# Mutating a minibinder against an archaeal DUF86 protein

The target was a DUF86 domain-containing protein from Archaea.

Target sequence: MSRLDRNRVDRLLTEIREAVAVVEGALAVEEESFLRDTRSIYAVRYAIVKIVEAAALIGSQILEAIYGVAPETYSEVFEQLGKRGVLSPNVSMSFKKLAGLRNILVHRYWSVDDSRVYREAKGNGLKTIKMFIDEIRRYVYERSG

Starting binder sequence: MTREEEFEALVREAAELLERLRAGGNPERYERYAAAYRRYVRNGDTEALAELVDFLDFLVRNS

A model of the two together, with the target as the first chain:
């Protein structure tokens, strides 16, 4: 824990919280309204990319500094965090799926189903991102030693 | 692009990113990713190499 840059972790968690707030705002309307609002669609897409990348930076830092592990992909970051007990199994699996979505958003954005993104985020997606924030905070500050 | 050409392009790109990572001054980090790189090149694993390139680019951008 003393080898971990807690200030950087806190800044990255703040970035995730801000991205979550953007998604929450965009999802406050019905799906039909969301799909007609190009700005909300783009905001949600970019917010997801930010969430995954910020989370991967946090995860990489923990894995390298504490466990001596060098993850080779976004998905591996979240898989390893789950295996080490930093993330619960459900959060680990959900972030592995988000890593896959991030790859689509960055490299194959024309294939994105924004209706599905809306429904999944409105369902359990946002909840699991908030759980990620809580689990990282517990790991970093409740295991400080 | 042919499969062979893609593989060779990924080999070059990964090597460039690894050199940037080395220049960042963390030799332990560099050695771990260089080992992964050597493994994927040895095995001809184009998919793994492509994923490594994407992740190395991310690490370099955020160094």
């Amino acid at each position: 824990m003393s080898r971990l840059d807690r200030n950087r972790v806190d800044r990255l968690l703040t970035e995730i919280r801000e991205a979550v707030a953007v998604v929450e705002g965009a999802l406050a309307v019905e799906e039909e309204s969301f799909l007609r609002d190009t700005r909300s669609i783009y905001a949600v897409r970019y917010a997801i990319v930010k969430i995954v990348e910020a989370a991967a930076l946090i995860g990489s830092q923990i894995l390298e500094a504490i466990y001596g592990v060098a993850p080779e992909t976004y998905s591996e970051v979240f898989e390893q965090l789950g295996k080490r007990g930093v993330l619960s199994p459900n959060v680990s699996m959900s972030f592995k799926k988000l890593a896959g979505l991030r790859n689509i958003l960055v490299h194959r954005y024309w294939s994105v189903d924004d209706s599905r993104v809306y429904r999944e985020a409105k369902g359990n997606g946002l909840k699991t991102i908030k759980m990620f924030i809580d689990e990282i905070r517990r790991y970093v500050y409740e295991r400080s030693g | 692009m042919t499969r062979e050409e893609e593989f060779e392009a990924l080999v070059r790109e990964a090597a460039e990113l690894l050199e940037r990572l080395r220049a960042g001054g963390n030799p332990e980090r560099y050695e771990r990713y260089a080992a992964a790189y050597r493994r994927y090149v040895r095995n001809g694993d184009t998919e793994a190499l492509a994923e490594l390139v994407d992740f190395l680019d991310f690490l370099v951008r955020n160094s």

All structures and outcomes here were computed rather than measured, with each effect judged by comparing predicted interfaces.

## 1. G24->L

The binder mutation G24->L ranked about level with the starting design, which remained the running best. Neither glycine nor leucine at this helix 1 position made a lasting contact with the target, so the added hydrophobic surface probably had nothing to contribute.

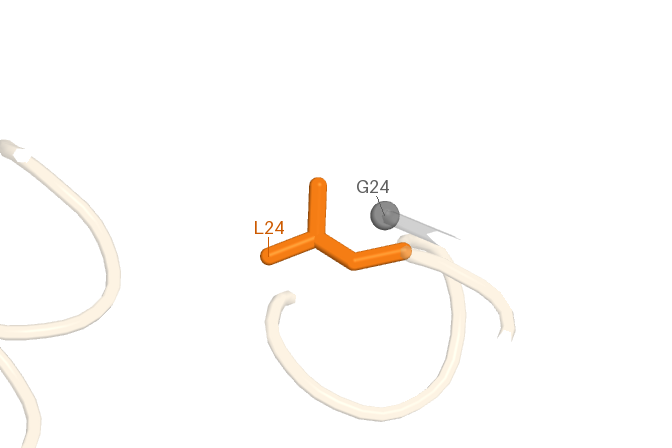
G24->L, with no target residue near enough to draw; close-ups show the old side chain in gray, the new one in orange and target residues in blue. The close-ups each come from a single predicted structure, whose polar contacts are dashed; the text counts only contacts that most of the models share.

## 2. R29->Y

R29->Y, in helix 2, ranked far worse and was discarded. The arginine had formed a salt bridge with target E64, whereas the tyrosine variant could not be placed reliably on the target. Tyrosine can donate a hydrogen bond but has no positive charge, which suggests that the charge pairing helped locate this helix.

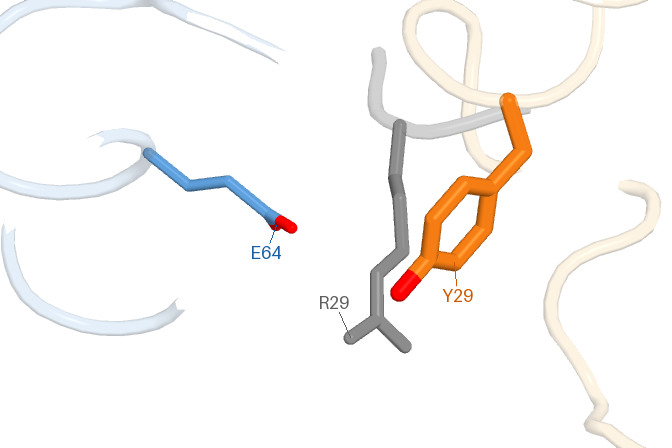
R29->Y beside target E64, with the variant laid onto the earlier design's pose.

## 3. Y40->A

Y40->A left the ranking essentially unchanged and was not kept. The tyrosine, on helix 2, had hydrogen-bonded to target E72, while alanine made no persistent contact. That bond appeared dispensable, perhaps because binder R39 offered the same glutamate another partner.

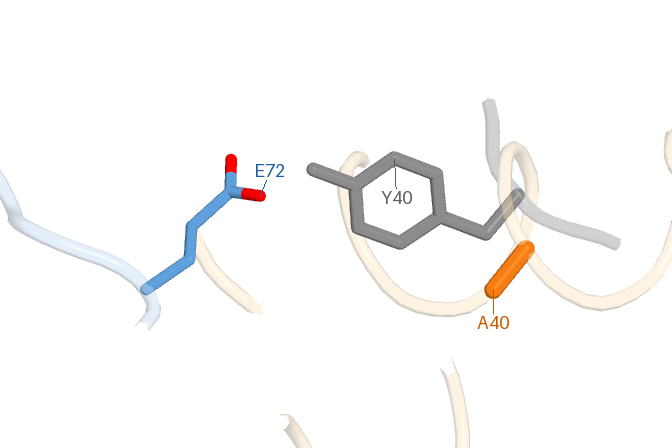
Y40->A beside target E72.

## 4. Y40->R and F55->I

Together, Y40->R and F55->I were computed to be roughly neutral, and the running best stood. Arginine replaced the hydrogen bond to target E72 with a salt bridge and packing. On helix 3, binder F55 had lain against target P71, E72, T73, Y74 and V77, but the smaller isoleucine reached only E72 and T73. A gain in charge pairing may have offset a loss of packing, although the effects were not separated.

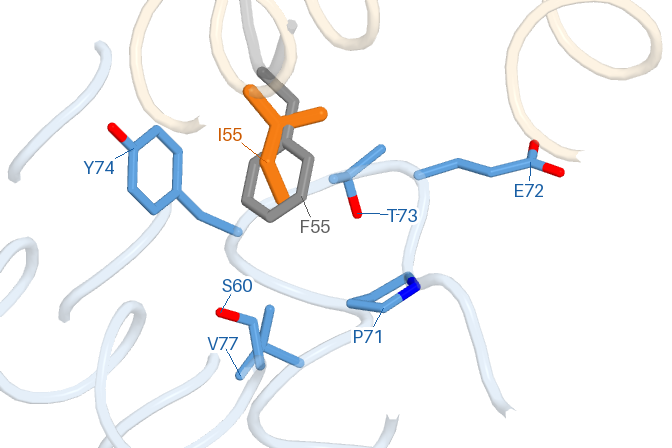
F55->I among target S60, P71, E72, T73, Y74 and V77.

## 5. F55->D and L59->Q

The helix 3 pair F55->D and L59->Q ranked about the same as the running best and was not adopted. Of the phenylalanine's partners, aspartate retained only target T73. Binder L59 had just grazed target S60, while glutamine packed against target E72 and hydrogen-bonded to its backbone. The binder also sat in a different pose, so this tie did not show that aspartate could do the ring's job.

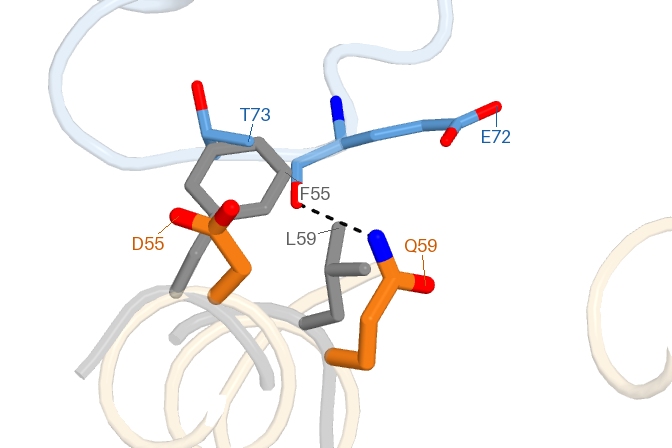
F55->D and L59->Q near target E72 and T73, with the old binder laid onto the new pose.

## 6. D54->Q and R61->N

Combining D54->Q with R61->N on helix 3 was computed to be strongly unfavorable, and both were dropped. Binder D54 had made a salt bridge with target R102 and a hydrogen bond with target H107, while binder R61 had sat near the like charge of R102. The variant had no dependable placement. Removing a repulsion would ordinarily help, making the lost negative charge the likelier cause, though the pair could not establish that.

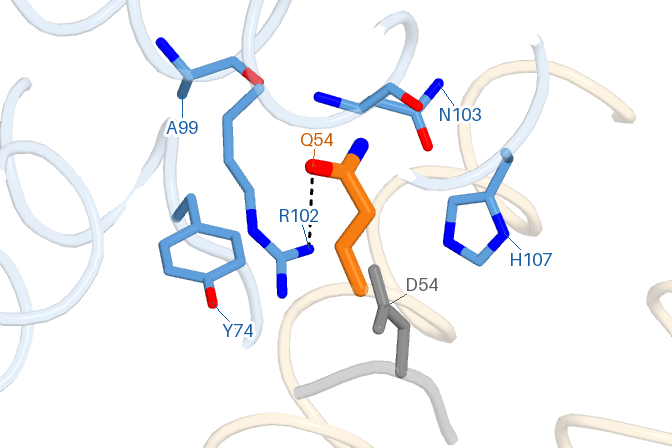
D54->Q with target Y74, A99, R102, N103 and H107.

## 7. R32->E

With R32->E in helix 2, the design ranked far worse and was set aside. Arginine had packed against target A70, and after the charge reversal the prediction did not settle on a pose. That modest contact hardly accounts for so large a drop. Possibly the new glutamate was repelled by a target surface that includes the acidic E64 and E72.

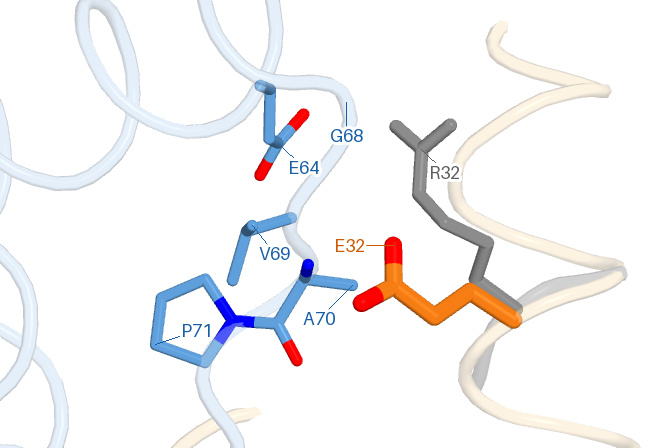
R32->E near target E64, G68, V69, A70 and P71, with the variant laid onto the earlier design's pose.

## 8. F55->M and N62->R

The design carrying F55->M and N62->R ranked far worse, so the running best was unchanged. On helix 3, F55 had covered the target patch around P71 and Y74, and N62 had packed against target L57 and made a backbone hydrogen bond to target R8. No trustworthy pose emerged for the variant. Flexible methionine may have been a poor substitute for a flat ring, or arginine may have been repelled by target R8.

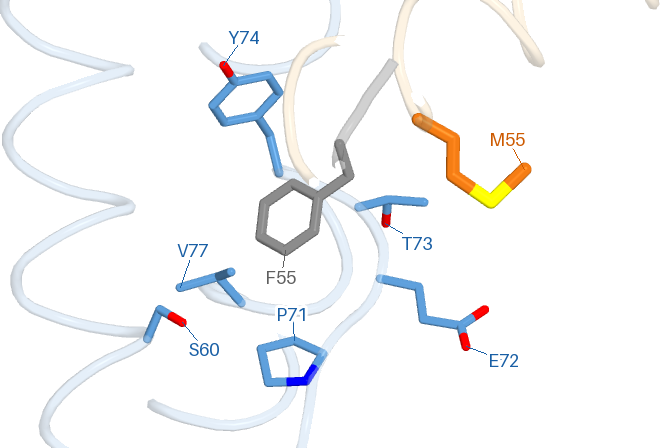
F55->M among target S60, P71, E72, T73, Y74 and V77.

## 9. F55->L

On its own, F55->L was computed to be highly unfavorable and was rejected. The ring's broad packing against the target loop at P71 to T73 and the adjoining helix gave way to an uncertain placement. Hydrophobicity alone was apparently not enough here. Isoleucine and aspartate had been tolerated, but each came with a second mutation that added contact with target E72 and may have compensated.

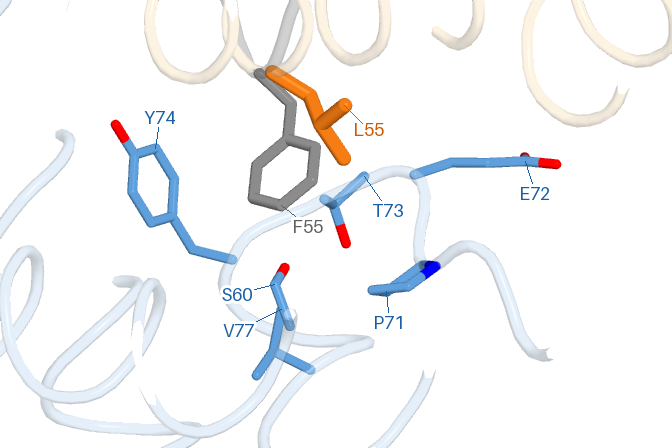
F55->L near target P71, E72, T73, Y74 and V77, with the variant laid onto the earlier design's pose.

## 10. A36->K and E51->Y

A36->K together with E51->Y ranked worse, and neither was carried forward. Binder A36, on helix 2, had rested against target E72, and binder E51, on helix 3, against target T73. Both replacements were bulkier and might have crowded this loop, but the variant's pose was too uncertain to show what had happened.

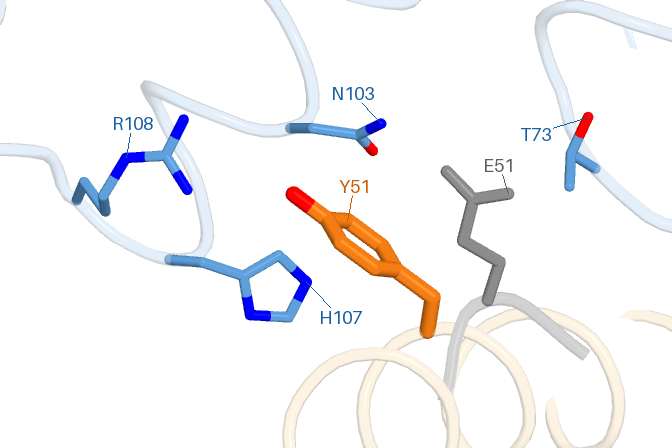
E51->Y with target T73, N103, H107 and R108.

## 11. D54->W and F58->K

The helix 3 mutations D54->W and F58->K ranked far worse and were discarded. Tryptophan removed the charge that had paired with target R102. Lysine put a charge where phenylalanine had packed against target E53, A56, L57 and Y74, a largely nonpolar patch where shedding water would be costly for it. Either change could explain why no reliable complex was predicted.

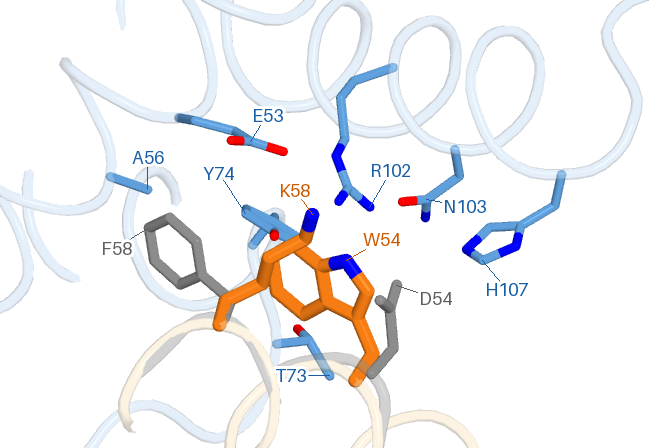
D54->W and F58->K near target E53, A56, Y74, R102 and H107, with the variant laid onto the earlier design's pose.

## 12. E51->K

E51->K ranked far better and became the running best. Lysine on helix 3 packed against target T73, just as glutamate had, and elsewhere binder A36 lost its contact with target E72. These contacts do not explain the gain. One possibility is longer-range electrostatics: swapping a negative charge for a positive one may have suited the loop carrying target E72, even without a salt bridge.

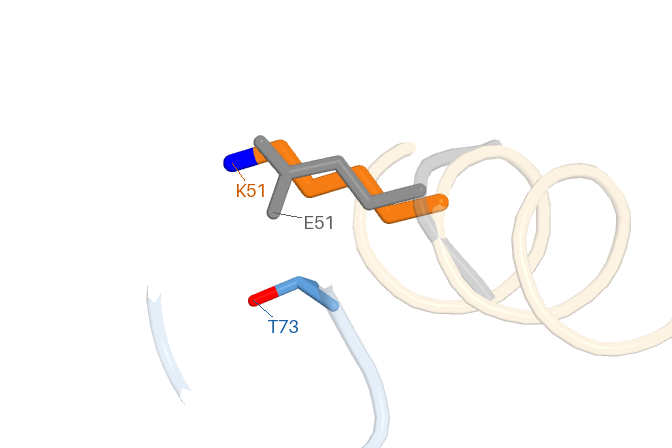
E51->K beside target T73.

## 13. R39->Y and F58->I

Added to the K51 design, R39->Y and F58->I made no appreciable difference to the ranking and were not retained. On helix 2, tyrosine gave up the arginine's salt bridge with target E72 and found no stable partner. On helix 3, isoleucine kept the packing against target E53, L57 and Y74 but not A56. Binder R61 gained a salt bridge with target E53, which may have balanced the losses.

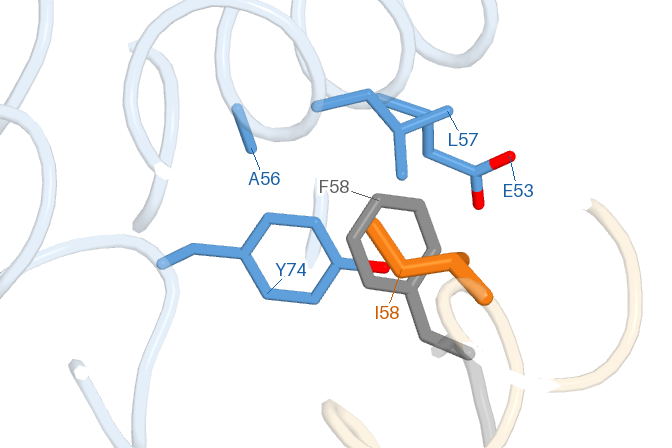
F58->I among target E53, A56, L57 and Y74.

## 14. D54->F

The single mutation D54->F was computed to be very unfavorable and was dropped. The salt bridge from helix 3 to target R102 disappeared, and phenylalanine made no consistent contact in its place. The pose shifted, and binder N62 lost its backbone hydrogen bond to target R8. This trial isolated position 54 and agreed with the paired glutamine and tryptophan variants, supporting the inference that the aspartate's charge anchored the helix.

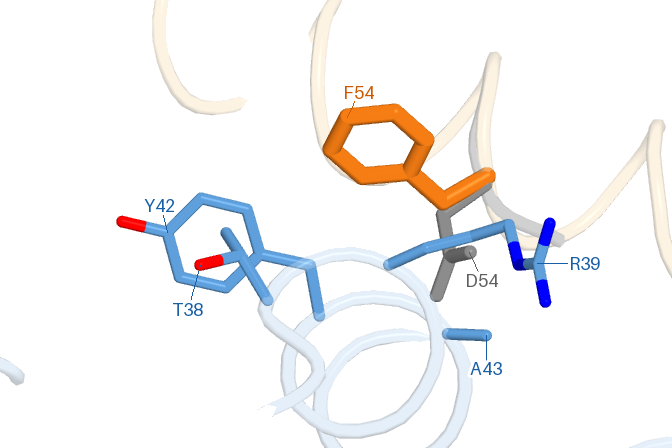
D54->F with target T38, R39, Y42 and A43, with the old binder laid onto the new pose.

## 15. A23->G and Y40->K

A23->G with Y40->K ranked better, and both joined K51 in the running best. Position 23, on helix 1, had no regular target contact before or after. On helix 2, lysine exchanged the tyrosine's hydrogen bond and packing with target E72 for a salt bridge. Binder A36 regained its packing against that glutamate, while binder Y33 lost its own.

The salt bridge is a tempting explanation, but lysine was not tested alone. Arginine had made the same pairing in trial 4 without a net gain, albeit alongside a mutation at binder F55.

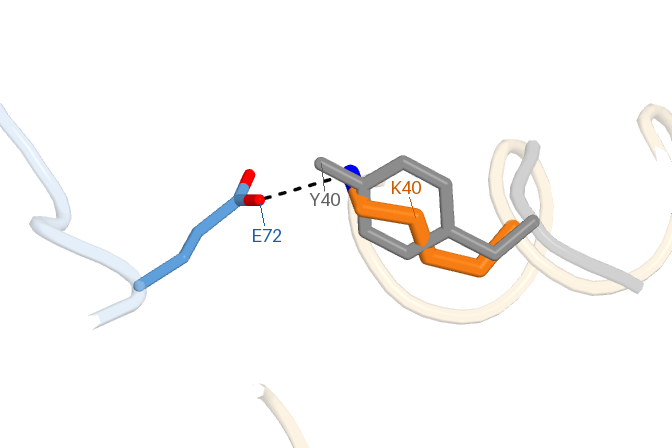
Y40->K beside target E72.

## 16. N62->Q

N62->Q, near the end of helix 3, ranked worse and was not kept. Glutamine still packed against target L57, but the backbone hydrogen bond to target R8 was gone. It carries the same amide as asparagine on a longer side chain, so the extra length may have disturbed the local fit.

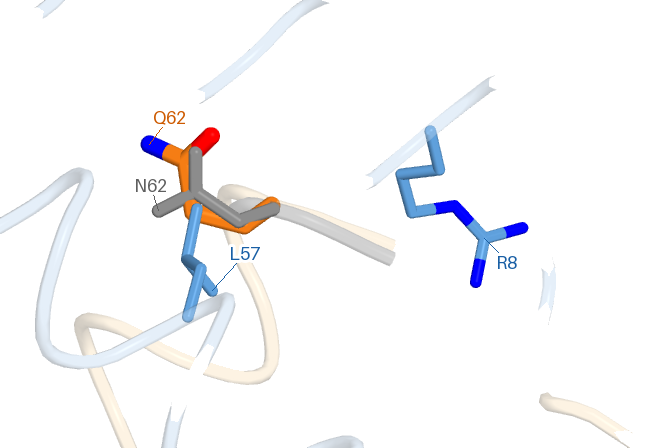
N62->Q with target R8 and L57.

## 17. A9->R

The ranking hardly moved with A9->R, and the running best stayed in place. Neither residue at this helix 1 position engaged the target steadily. Extra positive charge away from the interface seemed to bring no benefit.

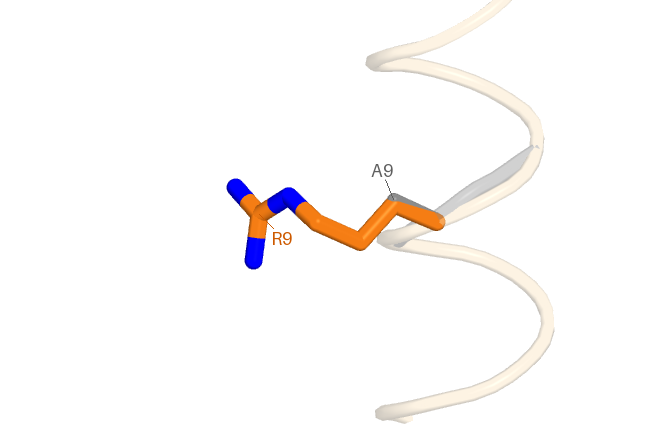
A9->R, with no target residue close enough to be drawn.

## 18. N62->V

N62->V was computed to be unfavorable and was rejected. Valine preserved both the packing against target L57 and the backbone hydrogen bond to target R8, and binder R61 gained a salt bridge with target E53. The contacts therefore do not explain the decline. Taken with the glutamine result, it hinted that asparagine's shape or backbone preferences suited the end of helix 3.

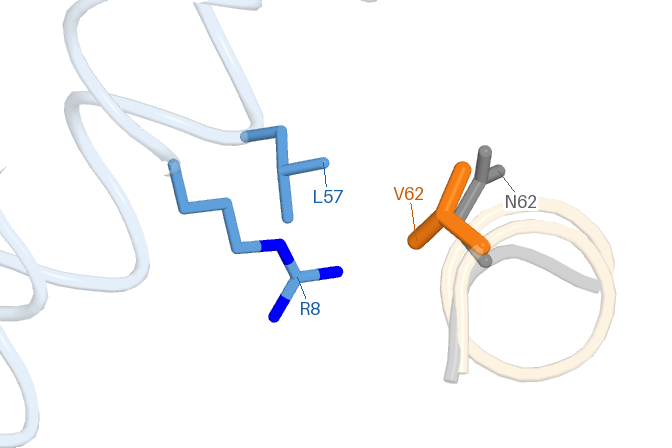
N62->V with target R8 and L57.

## The final design and what the target wants

The best design overall came from trial 15 and carried A23->G, Y40->K and E51->K. It ranked far better than the start, and its interface was predicted with confidence.

Final binder sequence: MTREEEFEALVREAAELLERLRGGGNPERYERYAAAYRRKVRNGDTEALAKLVDFLDFLVRNS

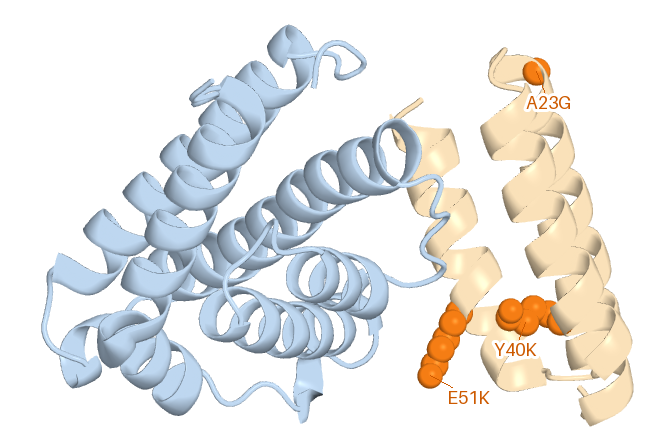
The whole final complex, with the target in pale blue, the binder in pale orange and side chains that differ from the start as orange spheres.

On binder helix 2, the predictions favored positive side chains facing the target's acidic surface. Binder R29 paired with target E64, and binder R39 and K40 with target E72, although R39 was replaceable in one combination. Binder R32 and Y33 lay along the target loop, hydrogen-bonding to the backbone of its G68 and P71, respectively; Y33 was never varied.

On binder helix 3, they favored lysine at 51 beside target T73, the largest gain, and aspartate at 54 opposite target R102. They also favored phenylalanine at 55 over target P71 to Y74 and V77, a hydrophobic residue at 58 against target L57 and Y74, and asparagine at 62 near target R8.

The predictions argued against removing the binder's charges at 29 or 54, placing an acid at 32, exchanging F55 for leucine, or replacing N62 even with a close relative. Single mutations on helix 1 offered nothing. For predicted binding, this target preferred aromatic packing flanked by locally matched charges: positive toward its E64 and E72, and negative toward its R102.